# A nanobody against ferrous iron transport protein A

The surface covered by the starting nanobody lay on the strands and adjoining loops of ferrous iron transport protein A from Celerinatantimonas. It offered aliphatic side chains, exposed backbone groups, a threonine and a lysine.

Target: MTNQATQTGAPQTIKQMQLGNQAVIIKINGTFQQIQRIQMLGLRKGGHIKVVHGPGRRGAVVQSGGARIALGKEIIEQIEVTPINVQEDQTR

Starting nanobody: QVQLVETGGGLVQPGGSLRLSCTASGFTVYNNVMTWYRQAPGKQRELVAVILPRVNQTNYTDSVRGRFTISRDNTKNMVYLQMNSLKPEDTAVYYCNVVVSDSWGQGTQVTVSS

Computed backbone of the complex, before any changes:
Amino acid sequence: MTNQATQTGAPQTIKQMQLGNQAVIIKINGTFQQIQRIQMLGLRKGGHIKVVHGPGRRGAVVQSGGARIALGKEIIEQIEVTPINVQEDQTR
Amino acid sequence: QVQLVETGGGLVQPGGSLRLSCTASGFTVYNNVMTWYRQAPGKQRELVAVILPRVNQTNYTDSVRGRFTISRDNTKNMVYLQMNSLKPEDTAVYYCNVVVSDSWGQGTQVTVSS
Repeated sequence: MTNQATQTGAPQTIKQMQLGNQAVIIKINGTFQQIQRIQMLGLRKGGHIKVVHGPGRRGAVVQSGGARIALGKEIIEQIEVTPINVQEDQTR
Repeated sequence: QVQLVETGGGLVQPGGSLRLSCTASGFTVYNNVMTWYRQAPGKQRELVAVILPRVNQTNYTDSVRGRFTISRDNTKNMVYLQMNSLKPEDTAVYYCNVVVSDSWGQGTQVTVSS
């Protein structure tokens, strides 16, 4: 989809993404321990994700690389993202 | 080490234009997510624009969309922010950054005033 809340550039966090959308992680907010836990799930700044379930009241499931990662409702508010188009690199 | 140096700021009248430049070292801009942020006095630093690695997809905050353009020059390892139709609310210190780093440069001041 082209736009989400205030879209011209943003979903601001995973919570504002829609099912099937892809994005790049820009920033992970929270305490040091919260950020460390998110990174241990395999989510890092600059990483690419795709929403494969949700987002909703119970959180979301994202695909990152070859893994599907379940994220709770609080975590989806802490991960800032920027959307990407679904088109692939020509050298795919 | 990652270093980012912003230049090109200045004083400009409303409706005017400026082009900001960001010189990057310690990494390649082509392979990284590059951003511009700004910080007005008394406010938190806010995201302005993003350019994705290896593709020319860009994203902008709503308040600058259609007026600002982020771009890069891979041969010079630089990122630019073309700012058109400037408004007084665009007054801020502008910073470029690479998403994977928490290091910030000094920024460049943009002042839009009559």

Numbering runs sequentially along each chain, without an antibody scheme. All structures and binding changes were computed from modelled interfaces, not measured. Mutations were made in the nanobody, and each mutant was built from and compared with the template, the best design up to that point.

## 1. L52->I and Q57->W

In CDR2, L52 rested against target V24 and I84, while Q57 lay along I84 and N85 and hydrogen-bonded to the backbone of P83 and N85. The binder bearing both mutations was predicted to engage the target far less tightly than the template. No reliable complex emerged. Tryptophan probably could not reproduce the amide's hydrogen bonds, but neither mutation was isolated.

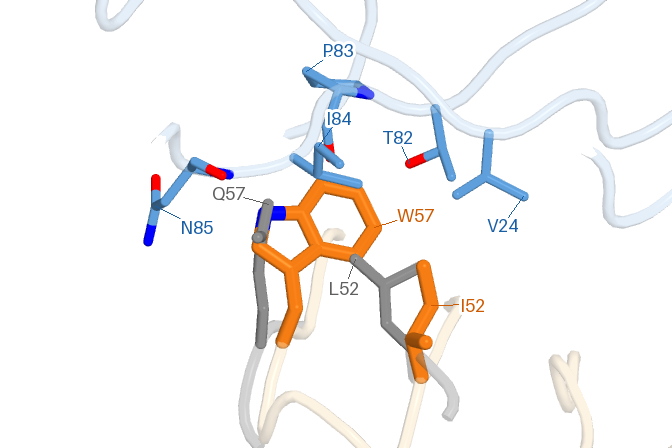
L52->I and Q57->W overlaid on the template near target V24, P83, I84 and N85, with old side chains gray, new ones orange and target residues blue. Throughout, dashed lines are the polar contacts of just the one model drawn; the description keeps to bonds found in a majority of the models.

## 2. N59->M and D102->G

N59 in CDR2 touched target P83 and hydrogen-bonded to its backbone and to T82. D102 in CDR3 formed a salt bridge with target K45. Predicted binding fell sharply, and the binder's placement became uncertain. Both mutations removed polar groups, so either could have been responsible.

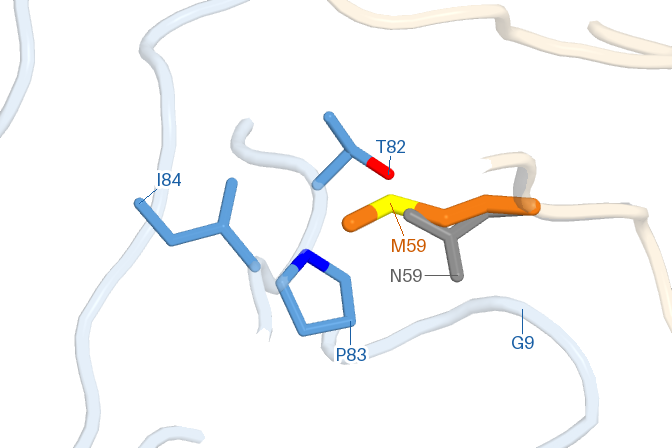
N59->M overlaid on the template near target T82 and P83.

## 3. D102->Y

This mutation exchanged the carboxylate paired with target K45 for a neutral aromatic ring. Modelled binding deteriorated greatly versus the template. No dependable arrangement was found, suggesting that the charge pair helped anchor CDR3.

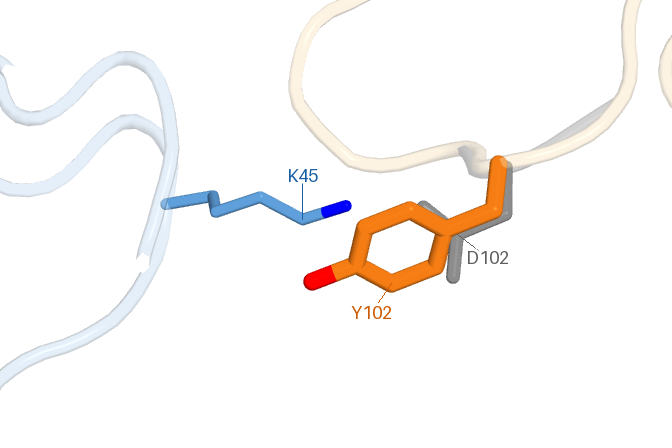
D102->Y overlaid on the template beside target K45.

## 4. V99->I and V100->R

In CDR3, V99 contacted target I26 and K45 and hydrogen-bonded to K45 through its own backbone, while V100 only grazed K45. This mutant was expected to hold the target much less tightly, and its docking was unresolved. Isoleucine may have crowded the site, or arginine may have repelled the lysine.

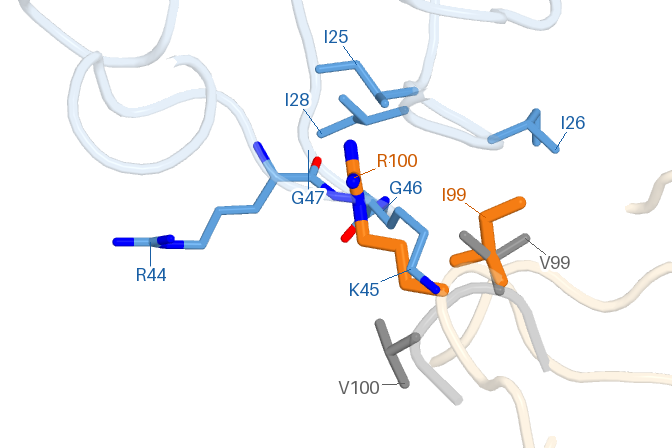
V99->I and V100->R overlaid on the template near target I26, R44 and K45.

## 5. L52->F and S101->D

L52 met target V24 and I84, whereas S101 in CDR3 had only marginal contact with K45. Computed binding dropped steeply, leaving no trustworthy complex. An acid near lysine would ordinarily be attractive, which casts suspicion on the bulky ring without excluding the aspartate.

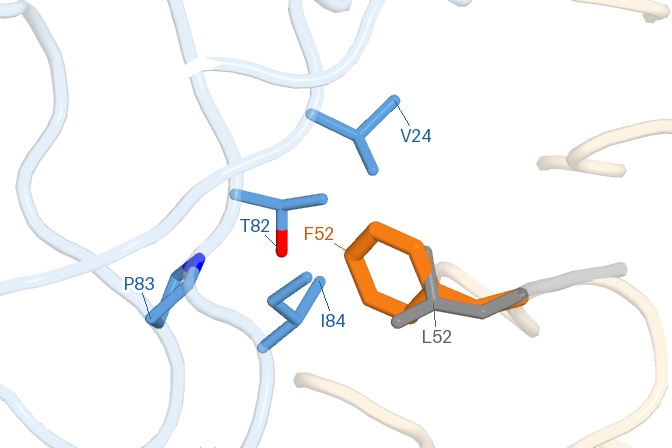
L52->F overlaid on the template near target V24 and I84.

## 6. P53->S and N59->S

P53 in CDR2 made no lasting contact, while N59 bonded to target T82 and the P83 backbone. Predicted binding improved over the template, and both mutations were carried forward.

The binder settled into a different position. S53 remained uninvolved, but S59 kept the T82 hydrogen bond, bonded to the backbone of target G9 and touched P11. Binder L47 also met P11, and binder N56 contacted target A5 and paired backbones with T6. The smaller residue at 59 may have made room for the target's N-terminal segment, although this pair of mutations could not establish that.

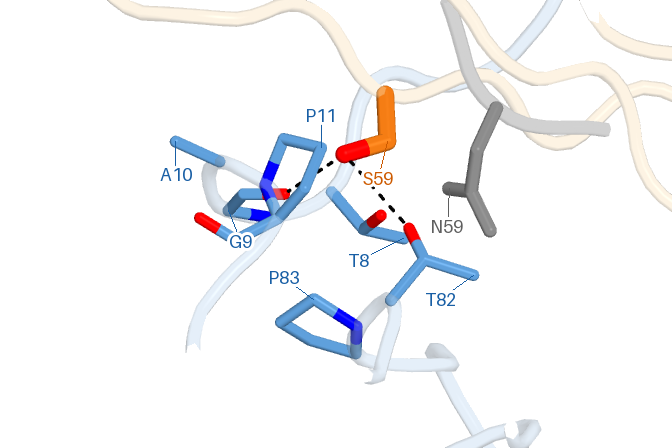
N59->S among target G9, P11, T82 and P83.

## 7. L52->W

The largest aromatic side chain replaced the leucine resting on target V24 and I84. The resulting binder was predicted to engage far more weakly than the template and could not be placed reliably. The rigid indole was probably too large for this hydrophobic patch.

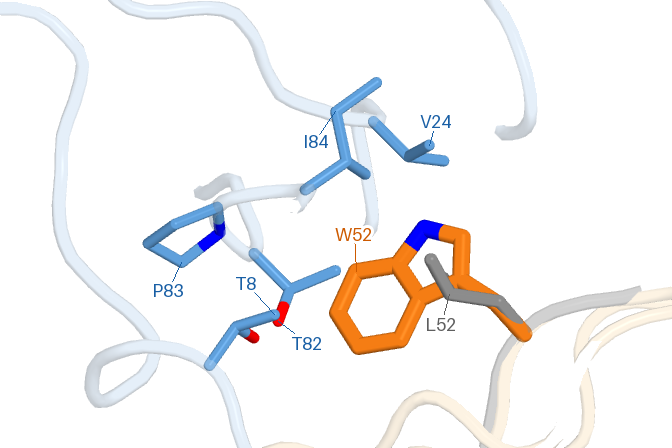
L52->W overlaid on the template near target V24, T82 and I84.

## 8. S59->N

This reversion replaced the serine linking target G9, P11 and T82, leaving binder S53 in place. Modelled binding went down. N59 retained only the T82 hydrogen bond, and as the binder moved, N56 lost target A5 and T6, and Q57 lost target T8. This single change supported serine at 59 as a source of the earlier gain, probably because it accommodated the N-terminal segment.

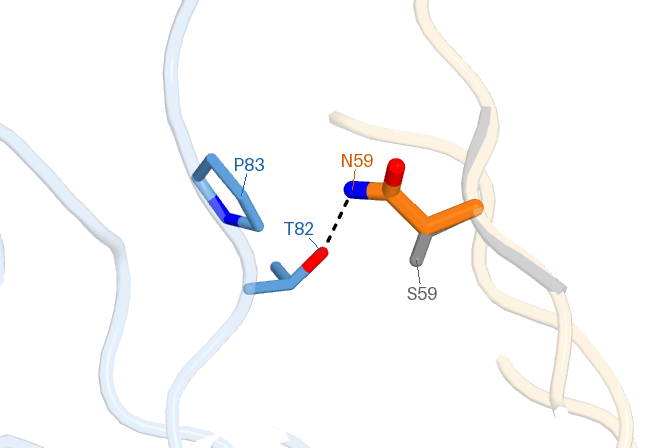
S59->N beside target T82 and P83, with the template overlaid on the mutant.

## 9. N56->S and D102->L

N56 in CDR2 lay against target A5 and paired with the T6 backbone, while D102 balanced the charge of K45. Computed binding deteriorated severely, with no credible docking. Loss of the salt bridge would fit the other substitutions at 102, though shortening N56 may have contributed.

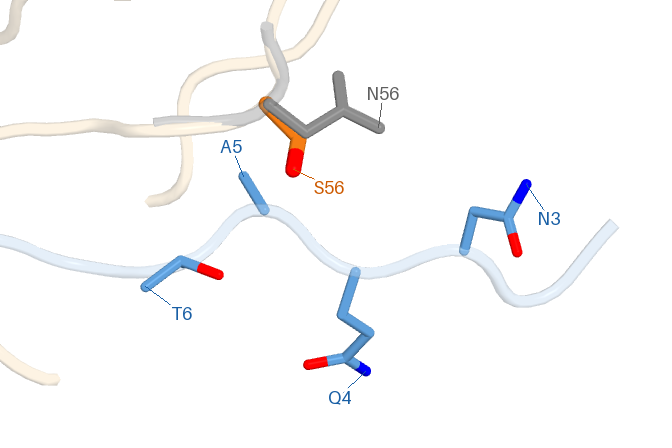
N56->S overlaid on the template beside target N3 to T6.

## 10. V55->T and S59->N

V55 in CDR2 had no consistent partner, while S59 contacted target G9, P11 and T82. The binder bearing these mutations was predicted to bind less tightly than the template. T55 found no partner either. The binder shifted, N59 resumed its original contacts with T82 and P83, and the L47 and N56 contacts with the N-terminal segment disappeared. The resemblance to mutant 8 implicated the asparagine.

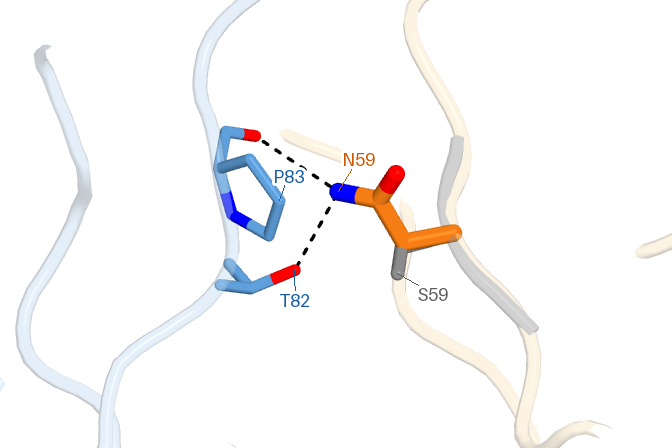
S59->N beside target T82 and P83, with the template overlaid on the double mutant.

## 11. V33->R

V33 in CDR1 lightly brushed target V24 and I26. With arginine there, expected binding fell a long way, and no convincing complex formed. A long, charged side chain presumably fitted poorly against these nonpolar residues.

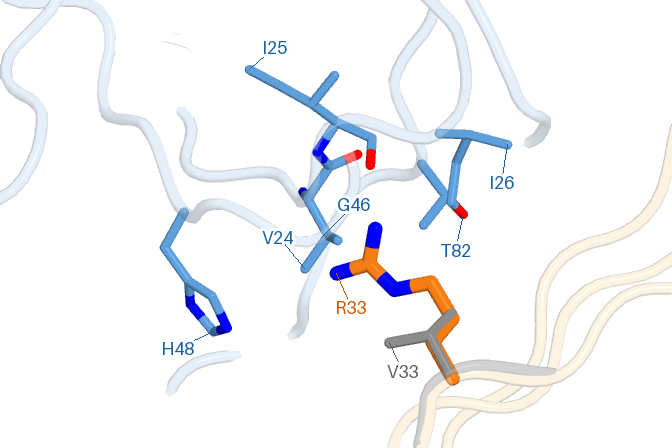
V33->R overlaid on the template near target V24 and I26.

## 12. L52->I

The leucine against target V24 and I84 was replaced by its beta-branched isomer. Predicted binding improved, and this mutant became the template. I52 kept I84 and contacted T82 in place of V24, so branching nearer the backbone apparently suited this surface. The same mutation appeared in mutant 1, whose loss may therefore have reflected Q57->W or the earlier CDR2 sequence.

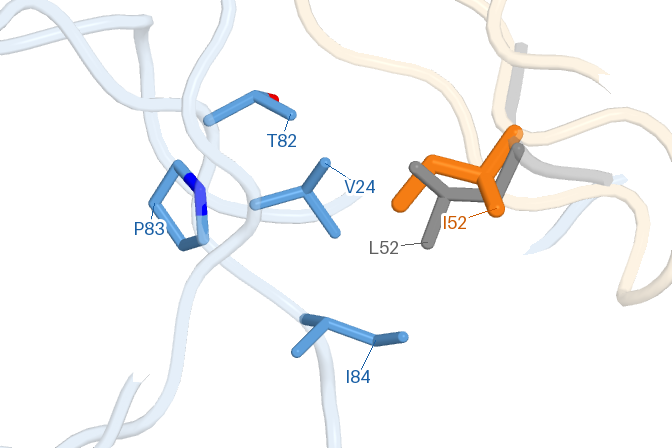
L52->I among target V24, T82 and I84.

## 13. V55->H and T58->Y

V55 lacked a stable contact, whereas T58 in CDR2 used its backbone to hydrogen-bond with target T6 and T8. This mutant was modelled as a much weaker binder, with no well-defined position. Tyrosine may have disturbed the backbone pairing, but the histidine's effect could not be separated.

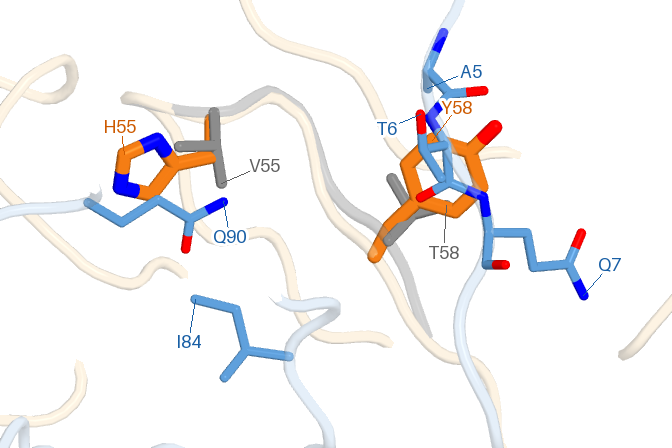
V55->H and T58->Y overlaid on the template near target A5, T6 and Q7.

## 14. I52->L and T58->K

I52 sat against target T82 and I84, and T58 paired with T6 and T8. Predicted binding dropped sharply, and the complex became uncertain. Mutant 6 had docked with leucine at 52 and differed only at 58, implicating the lysine. Backbone contacts alone do not explain this, although threonine may have favored the extended shape that pairing requires.

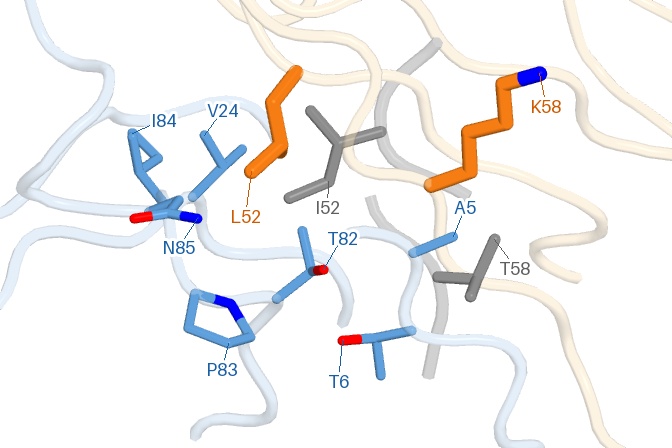
I52->L and T58->K near target T6, T82 and I84.

## 15. V99->L

This mutation lengthened the side chain contacting target I26 and K45. Computed binding deteriorated markedly versus the template. L99 preserved both contacts and the backbone hydrogen bond, but binder V50 lost target I26 and T82, and I52 lost T82. The extra bulk probably held CDR2 away from the strands.

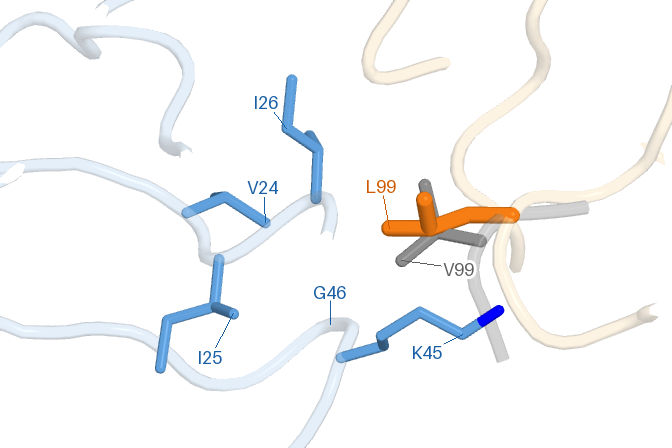
V99->L beside target I26 and K45.

## 16. I52->Y

Tyrosine replaced the isoleucine against target T82 and I84. The mutant was predicted to engage far less tightly and had no reliable placement. Together with the phenylalanine and tryptophan mutants, this suggested too little room for a ring.

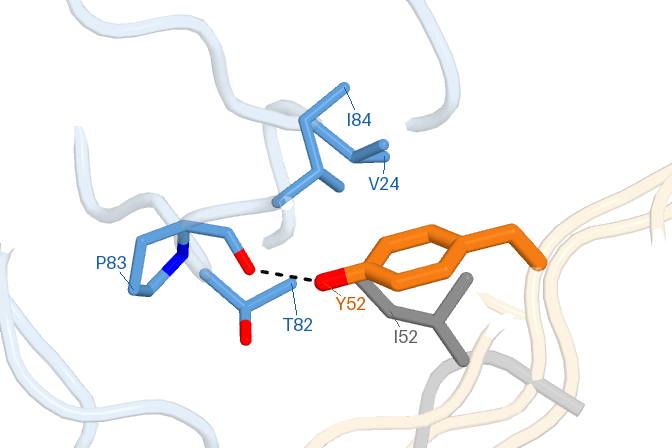
I52->Y near target V24, T82 and I84.

## 17. S59->L

In the template, S59 hydrogen-bonded to target T8, T82 and the G9 backbone, and touched P11. Modelled binding fell steeply with leucine, and the docking was indeterminate. A larger, nonpolar side chain could not supply those bonds and probably crowded the N-terminal segment.

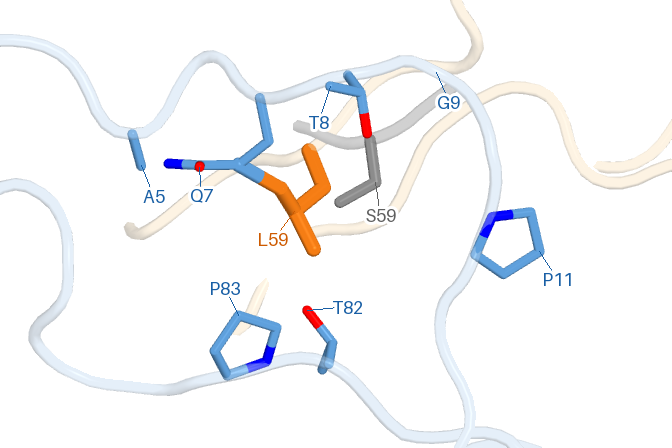
S59->L near target T8, G9, P11 and T82.

## The resulting design and the target's preferences

The best design was mutant 12, carrying L52->I, P53->S and N59->S. Its interface was modelled with confidence, and its predicted binding was far better than that of the starting nanobody.

Final nanobody: QVQLVETGGGLVQPGGSLRLSCTASGFTVYNNVMTWYRQAPGKQRELVAVIISRVNQTSYTDSVRGRFTISRDNTKNMVYLQMNSLKPEDTAVYYCNVVVSDSWGQGTQVTVSS

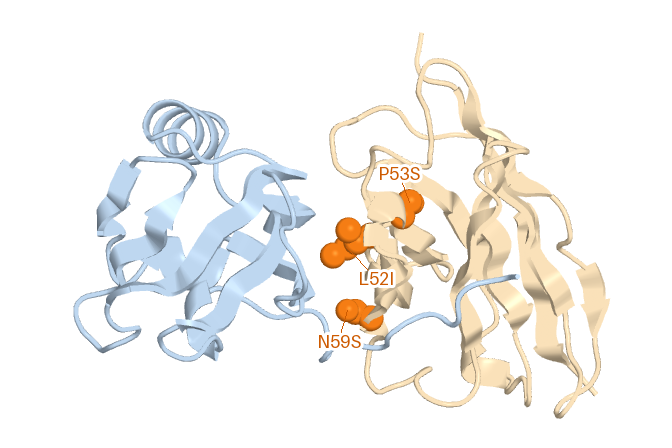
The final complex, with the target pale blue, the binder pale orange and the changed side chains as orange spheres.

The predictions favored compact aliphatic residues against the target's strands and adjoining loops: V50 on I26 and T82, I52 on T82 and I84, and V99 on I26 and K45. They also favored an acid at binder position 102, paired with target K45.

In the preferred models, CDR2 held the target's N-terminal segment. Binder N56 and T58 paired with its backbone, Q57 bridged T8 and N85, and framework residues L47 and Y60 met P11 and Q7. Position 59 was best served by serine, small and polar enough to link this segment to T82. The contribution of S53 was never isolated.

The predictions argued against aromatic rings at 52, larger residues at 59 or 99, arginine at 33, lysine at 58, and loss of the negative charge at 102.